A phenylalanine at the end of a helix is the most distinctive residue of this site on an Aeromonas DUF6979 family protein. Around it lies a largely helical surface that mixes nonpolar and charged side chains.

Target: MNKTVYGLAAVEAAGLVSFGTKPREAWDMAVKDLSASARAKGCPRSAFIGLCDMGYVRKSKPIVFDVDELGKNARYAIEAVRILKNSSFNYKADKLWHTVIQESDNPEKQHNGQMHVVMALMDARLIDFSRV

Starting minibinder, 93 residues: EEFEEDELSEEAREEVKELLKDGAENFYFIGKYFRENGVPDERLERIIEKALDSMFAELKKFLGNGSEELRDRLREIFMKFIEEKFEEEAEDQ

Co-folded model of the target and the binder:
């Protein structure tokens, strides 16, 4: 499925971040060989960078401490991780998204890869829940 | 095996060793995720080389020099740590 492309990119980028590559650069390296449209997708990119900037990705360096400083797509990812911390195991991306968006002003909105980033990092055990 | 003592100070050796050990844990989890999703091991190996290149570039700036032998030693130590994680998990099954 094409949606796993962003999950795989997030997992690869997280590996690079753990060795000190900055989150933006790590994401750009991880998507380098993908199609031009996939490389240009802002939603999964912003989600990954925001998770790293809050320190929620293992070995990432926290540089943001107030979620309100983040853009909207990053805040969706942060909320998703907080839901995962407080819930039993068993979410899939669509159900997780529904939970994130249901209390918003636009609950009909579709996610565009940001939940696949979150779920891949969760499944790969790359979320540092001690920071969440 | 450990680093060549004439290439790194004692403090630098310990910092690099800890960085490699922590990274090996992450790459163990990445490798498991890739295998579960049908991703060839070649992709994991390619990512490992990119990560080592980044770390080695920083190390060269700090030391003022660097050698192919040091880069190869870093790879050997990193791969050893990753293999140890895979062996530990197999025994704890």
């Amino acid at each position: 499925m094409n949606k796993t492309v962003y999950g795989l990119a997030a997992v690869e980028a997280a590996g690079l971040v753990s060795f000190g590559t900055k989150p933006r650069e790590a994401w750009d390296m991880a998507v380098k060989d993908l199609s031009a449209s996939a490389r240009a997708k802002g939603c999964p990119r912003s989600a990954f960078i925001g998770l790293c900037d809050m320190g929620y990705v293992r070995k990432s360096k926290p540089i943001v401490f107030d979620v309100d400083e983040l853009g909207k797509n990053a805040r969706y990812a942060i909320e998703a991780v907080r839901i995962l911390k407080n819930s039993s195991f068993n979410y899939k991306a669509d159900k997780l998204w529904h939970t994130v968006i249901q209390e918003s002003d636009n609950p009909e909105k579709q996610h565009n890869g940001q939940m696949h980033v979150v779920m891949a990092l969760m499944d790969a055990r790359l979320i540092d829940f001690s920071r969440v | 095996e450990e680093f060549e003592e004439d290439e790194l100070s004692e403090e630098a050796r310990e910092e690099v060793k800890e960085l490699l050990k922590d990274g090996a844990e992450n790459f163990y989890f990445i490798g498991k995720y890739f295998r579960e999703n049908g991703v060839p091991d070649e992709r994991l190996e390619r990512i490992i080389e990119k990560a080592l290149d980044s770390m080695f570039a920083e190390l060269k700036k700090f030391l003022g020099n660097g050698s192919e032998e040091l880069r190869d030693r870093l790879r050997e130590i990193f791969m050893k740590f990753i293999e140890e994680k895979f062996e530990e998990e197999a025994e704890d099954q």

All structures and binding changes here are computed predictions, not measurements. At the start, the binder's first two helices supply most of the interface, and its third also reaches that phenylalanine, target Phe19. Swaps are always in the binder, and the residues they contact belong to the target.

## Mutant 1

N26I, I47L and S54N replace an asparagine hydrogen-bonded to target Arg58, an isoleucine against Glu12 and a serine hydrogen-bonded to Thr21. The predicted outcome is better engagement of the target, and this mutant becomes the current lead.

Binder Ile26 gives up the hydrogen bond but lies against target Ser18 and Arg58, Leu47 adds Leu16, and Asn54 keeps the Thr21 bond. Broader packing probably helps, though no swap can be credited alone.

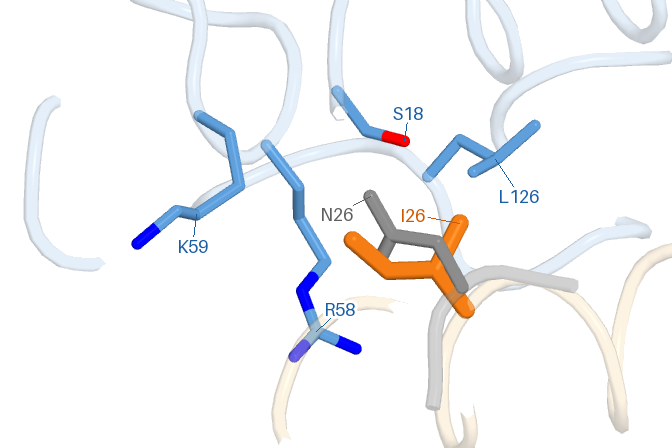
N26I, with the old side chain gray, the new one orange, and target Ser18, Arg58, Lys59 and Leu126 blue. Dashes in these pictures mark polar contacts in a single prediction; some don't hold up in repeat predictions, and the text doesn't count them.

## Mutant 2

G23N and M55Y change residues that only graze target Phe19, and E58I changes one with no steady partner. The binder is now predicted to bind more readily, so all three swaps join the current lead.

Binder Asn23 hydrogen-bonds to the target's Ser18 backbone and touches Phe19, Tyr55 rests on Phe19, and Ile58 covers Gly20. Together they plausibly enclose the end of the target helix more fully.

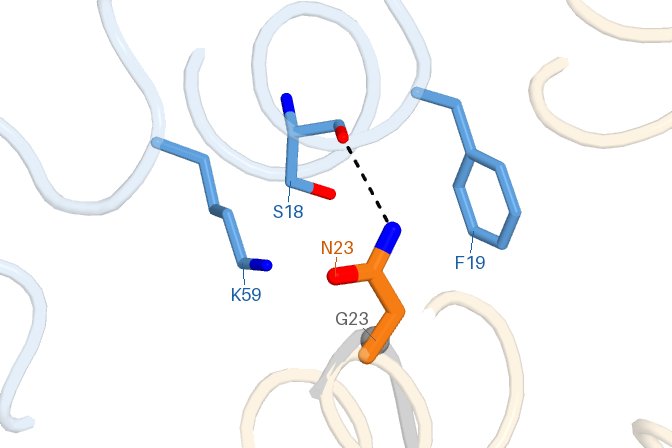
G23N beside target Ser18, Phe19 and Lys59.

## Mutant 3

N23W, L47R and K50V alter the asparagine at target Ser18, the leucine on Glu12 and Leu16, and a lysine skimming Leu16. Binding is expected to fall sharply.

Binder Trp23 keeps the backbone bond and Val50 meets Leu16, while Arg47 trades Leu16 for a Glu12 salt bridge. Binder Leu19 and Leu20 leave target Phe19, suggesting that the new charge pair cannot repay the lost packing.

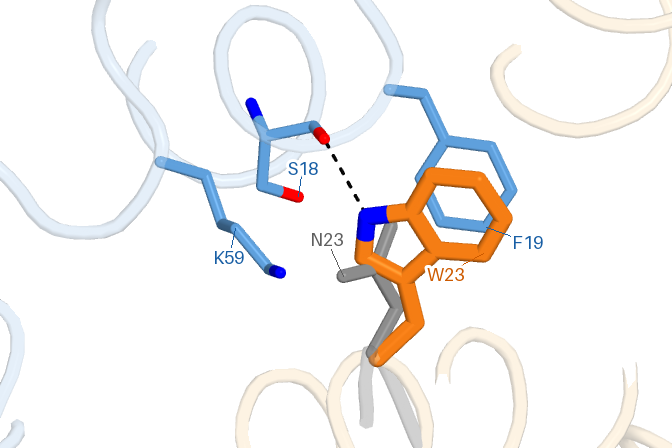
N23W beside target Ser18, Phe19 and Lys59.

## Mutant 4

L20Y, V39M and L47K replace nonpolar contacts with target Phe19, Leu8, and Glu12 and Leu16, respectively. Predicted affinity comes out far behind the current lead.

The binder cannot be placed reliably, so contacts offer no explanation. As in mutant 3, a positive charge at position 47 may suit the surface near target Leu16 poorly.

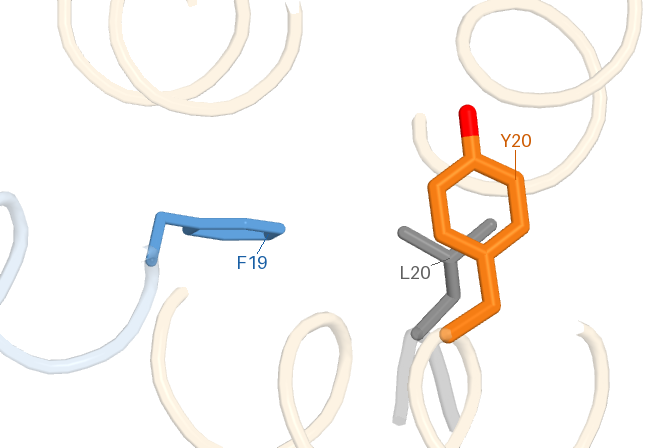
L20Y, overlaid on the earlier design's pose, with target Phe19.

## Mutant 5

E25T, F34I and Y55N change the partner of target Arg58's charge, a ring on Leu8 and Glu12, and a ring on Phe19. The modelled hold is much looser.

Binder Thr25 loses the salt bridge and Ile34 scarcely reaches Leu8. Asn55 still touches Phe19 and bonds to its backbone, but Ile58 leaves Gly20. The smaller side chains probably cover too little of the site.

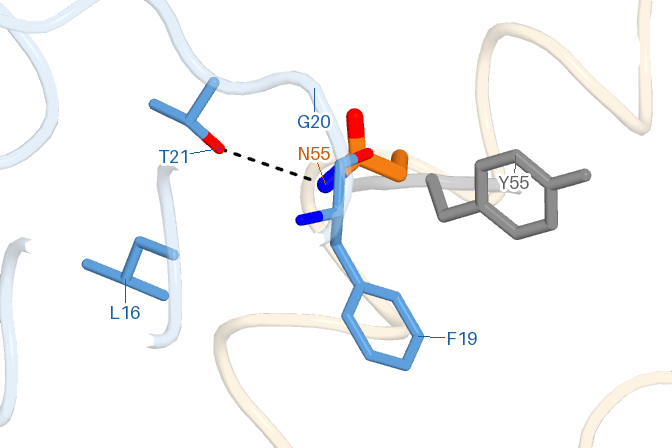
Y55N with target Leu16, Phe19, Gly20 and Thr21.

## Mutant 6

L19M and F27L alter neighbors of target Phe19, the latter also on Gly15, while Y33W alters the ring among Val11, Ala120, Asp123 and Ala124. Association is predicted to be strongly disfavored relative to the current lead.

Binder Trp33 adds Leu8, but Met19 disengages and Leu27 loses Gly15. Glycine leaves a bare patch on a helix, which a flat ring may cover better than leucine.

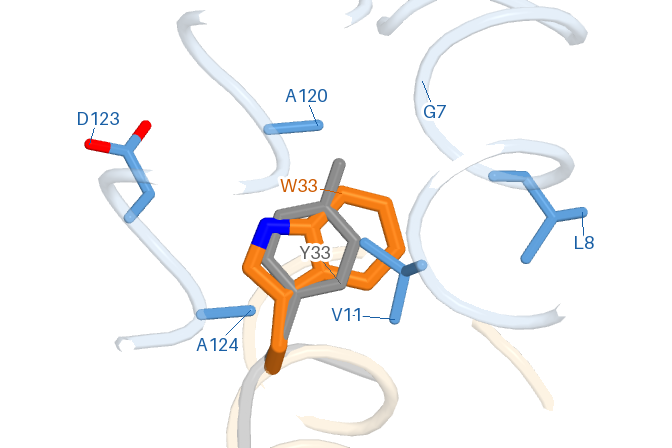
Y33W among target Leu8, Val11, Ala120, Asp123 and Ala124.

## Mutant 7

Y33H, Y55H and I58M replace the tyrosines by target Val11 and Phe19 and the isoleucine on Gly20. The computed result is a large loss of engagement.

Binder His33 no longer reaches Asp123, and Met58 only brushes the target. His55 gains a bond to the Phe19 backbone, but smaller, more polar rings likely bury these patches less well.

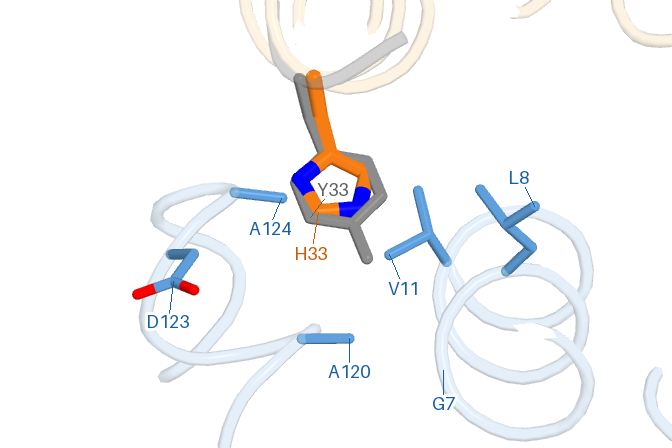
Y33H among target Val11, Ala120, Asp123 and Ala124.

## Mutant 8

F27Q and L52V change residues against target Phe19, and R43S changes the arginine that touches Leu8 and pairs with Glu12. This binder is expected to bind far less readily.

No dependable pose emerges. Removing both nonpolar bulk and a complementary charge is a plausible cause, though there are no contacts to confirm it.

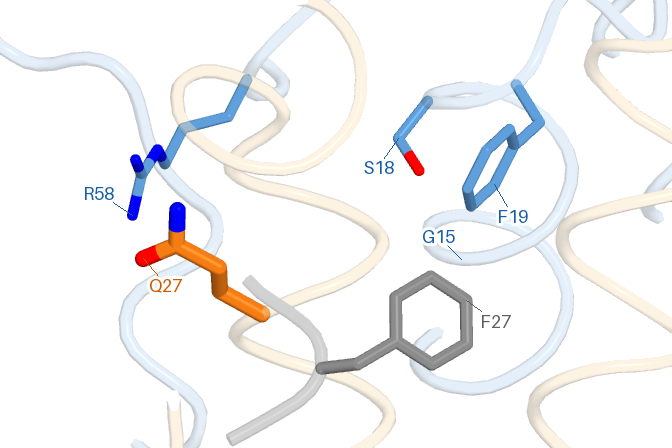
F27Q, overlaid on the earlier design's pose, with target Gly15, Ser18, Phe19 and Arg58.

## Mutant 9

F29D, N54P and F78H replace a ring on target Arg125, the hydrogen-bond partner of Thr21 and a ring on Phe19. The model expects binding to drop steeply.

Binder Asp29 gains a salt bridge to Arg58 and His78 stays on Phe19, but the Thr21 and Ser18 hydrogen bonds disappear. Proline cannot donate a hydrogen bond and may also distort the second helix.

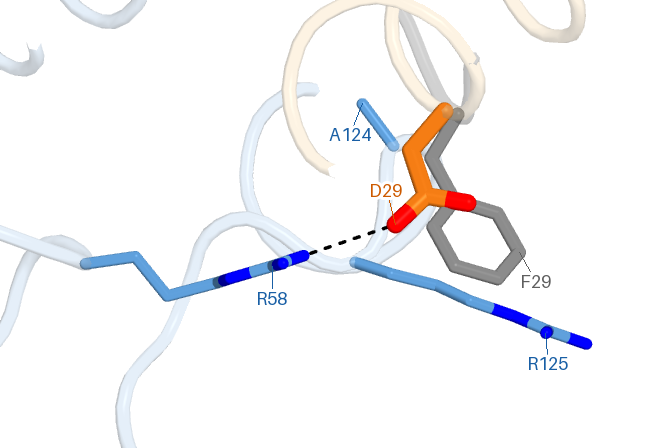
F29D with target Arg58, Ala124 and Arg125.

## Mutant 10

N23V, F34Y and A51W alter the amide bonded to target Ser18, the ring on Leu8 and Glu12, and an alanine against Phe19. Computed affinity trails the current lead widely.

Binder Val23 loses the bond and Tyr34 keeps only Leu8. Trp51 touches Phe19, but its bulk may explain why binder Leu19 and Leu20 no longer do.

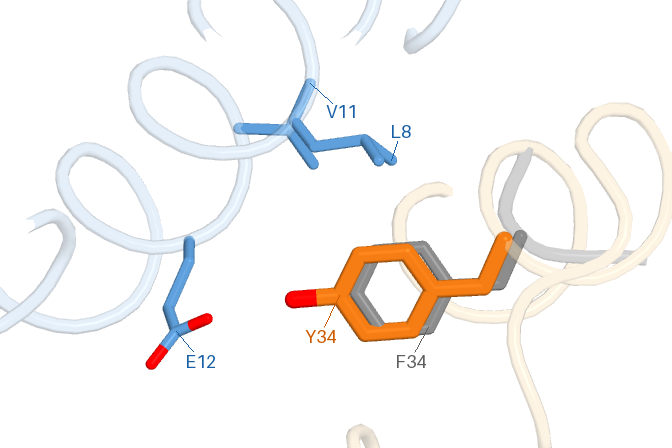
F34Y with target Leu8, Val11 and Glu12.

## Mutant 11

L20Y and Y55A change side chains on target Phe19, and N54T changes one at Thr21 and Met29. The predicted grip is far looser.

Binder Tyr20 and Ala55 still touch Phe19, Thr54 keeps the Thr21 bond, and Asn23 gains hydrogen bonds. However, binder Leu19 and Ile58 lose their packing and Asp22 its salt bridge, which probably outweighs those gains.

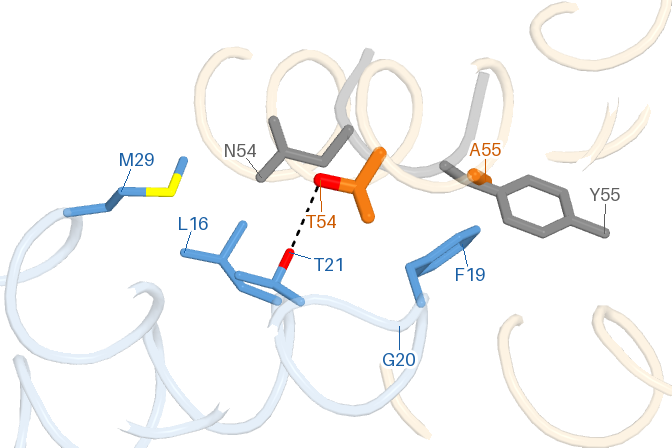
N54T and Y55A with target Phe19, Gly20, Thr21 and Met29.

## Mutant 12

F27R, Y33M and F78L replace the rings over target Gly15, beside Ala120 and against Phe19. In the prediction, association is heavily disfavored.

The binder's placement is too uncertain to read contacts from. Losing aromatic surface while bringing a charge near Phe19 could be responsible.

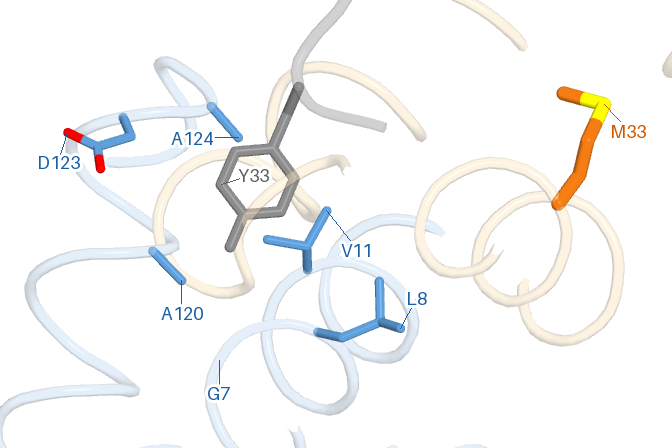
Y33M, overlaid on the earlier design's pose, with target Val11, Ala120, Asp123 and Ala124.

## Mutant 13

I26T, F27A and F34W alter packing against target Arg58 and Lys59, Gly15 and Phe19, and Leu8 and Glu12. Modelled engagement suffers a large loss.

Binder Thr26 hydrogen-bonds to Arg58 and Trp34 shifts from Leu8 to Val11. Ala27 hardly reaches Phe19, and binder Leu19 and Leu20 let go of it, suggesting that the enclosure around this ring has opened.

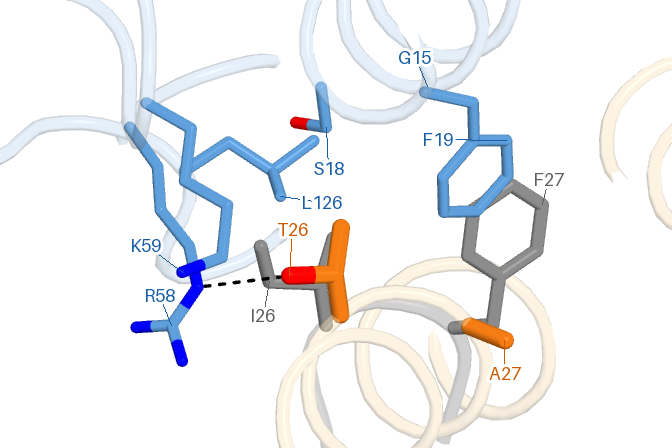
I26T and F27A with target Gly15, Phe19, Arg58 and Lys59.

## Mutant 14

F29I, I30W and A51S change residues on target Arg125, on Val11 and Leu126, and on Phe19. The binder is now predicted to bind much less readily.

Without a trustworthy pose, the cause stays open. Tryptophan may simply be too large for the space binder Ile30 fills.

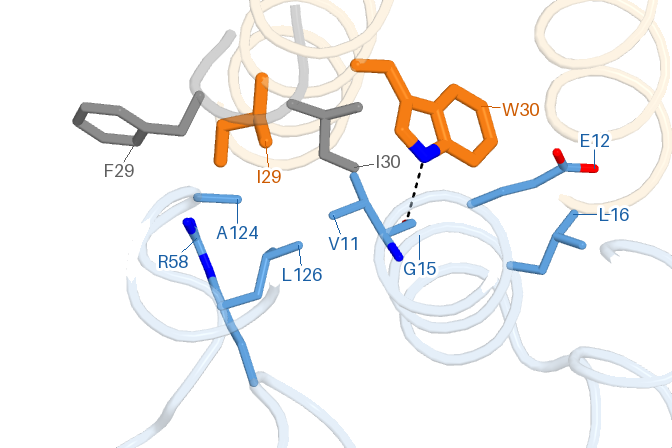
I30W and F29I with target Val11, Gly15, Arg58 and Leu126.

## Mutant 15

N23Q, F27Y and F34M alter the partners of target Ser18, of Gly15 and Phe19, and of Leu8 and Glu12. Binding is expected to fall, though less steeply than in the preceding mutant.

The new residues keep those contacts, with Gln23 adding a hydrogen bond to Ser18 and Tyr27 one to the Gly15 backbone. The cost may lie elsewhere, as binder Asp22 loses target Lys59 and Ile58 loses Gly20.

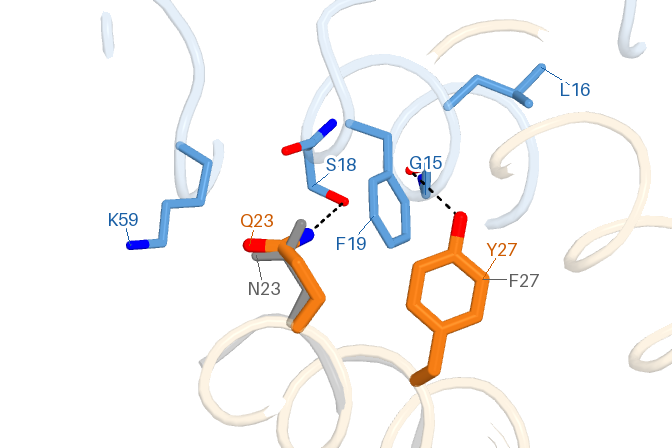
N23Q and F27Y with target Gly15, Ser18, Phe19 and Lys59.

## Mutant 16

E25D and R43Q change the salt-bridge partners of target Arg58 and Glu12, and F78V changes a ring on Phe19. Predicted affinity lands far behind the current lead.

Binder Asp25 keeps its bridge, but Gln43 has no lasting contact and Val78 only skims Phe19. The missing charge and shorter reach probably both contribute.

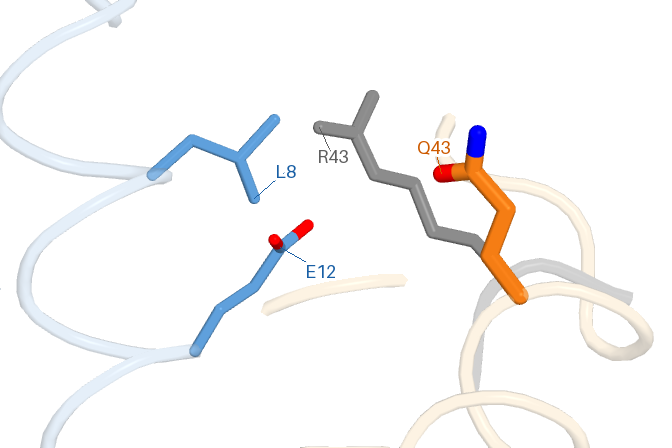
R43Q with target Leu8 and Glu12.

## Mutant 17

I30Q, F34L and I58R replace nonpolar residues on target Val11 and Leu126, Leu8 and Glu12, and Gly20. The computed hold loosens greatly.

Binder Gln30 and Arg58 hydrogen-bond to the target backbone, but Gln30 loses Leu126 and Leu34 moves from Leu8 to Val11. The bonds may not cover the cost of stripping water from these polar groups.

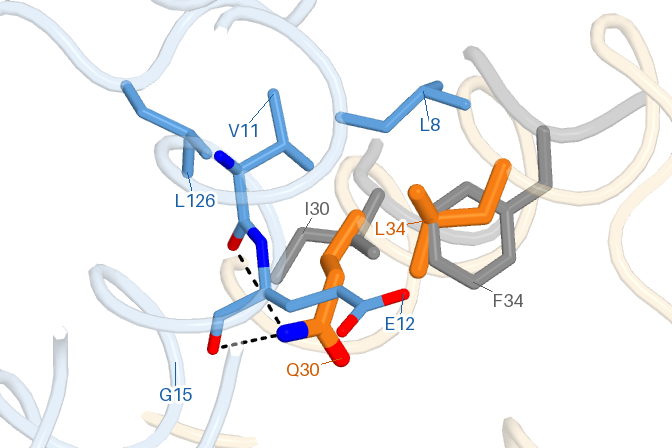
I30Q and F34L with target Leu8, Val11, Glu12 and Leu126.

## Mutant 18

F29Y, R43K and K50S alter the ring on target Arg125, the arginine at Leu8 and Glu12, and the lysine grazing Leu16. Predicted association is about on par with the current lead, which stays in place.

Binder Tyr29 adds a hydrogen bond to Arg125, Lys43 keeps the Glu12 bridge without touching Leu8, and Ser50 remains peripheral. Preserving the ring and the charge probably explains the tolerance.

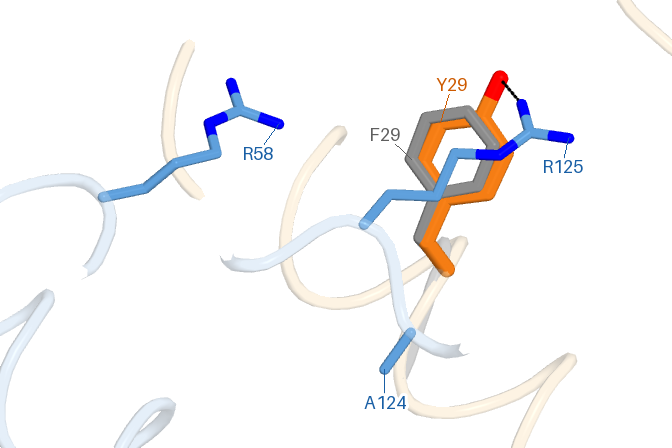
F29Y with target Arg58, Ala124 and Arg125.

## What the predictions favor

The best design is mutant 2, which carries G23N, N26I, I47L, S54N, M55Y and E58I. Its interface is modelled with confidence, and its predicted binding is far better than that of the start.

Final binder: EEFEEDELSEEAREEVKELLKDNAEIFYFIGKYFRENGVPDERLERLIEKALDNYFAILKKFLGNGSEELRDRLREIFMKFIEEKFEEEAEDQ

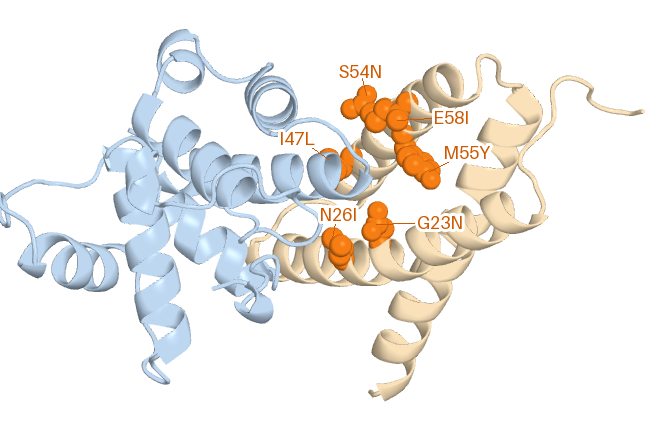
The final complex, target pale blue and binder pale orange, with side chains that differ from the start as orange spheres.

Because the swaps come in threes, preferences at single positions are inferences. Above all, the predictions favor a nonpolar enclosure around target Phe19, built from binder Leu19, Leu20 and Leu52, a small Ala51, and the rings of Phe27, Tyr55 and Phe78. Binder Ile58 extends it over target Gly20, while Asn23 and Asn54 hydrogen-bond to the Ser18 backbone and to Thr21.

Along target Leu8, Val11 and Leu16, they favor aliphatic residues at binder positions 30, 39 and 47, with tyrosine at 33 and phenylalanine at 34. At the rim, they favor acids at 22 and 25 facing target Lys59 and Arg58, isoleucine at 26, a ring at 29, and a positive charge at 43 facing Glu12.

The changes to avoid are shrinking the interface rings, putting tryptophan at 23, 30 or 51, placing a positive charge at 47, and introducing proline at 54. Extra hydrogen bonds or salt bridges are not predicted to rescue designs that loosen the packing around target Phe19.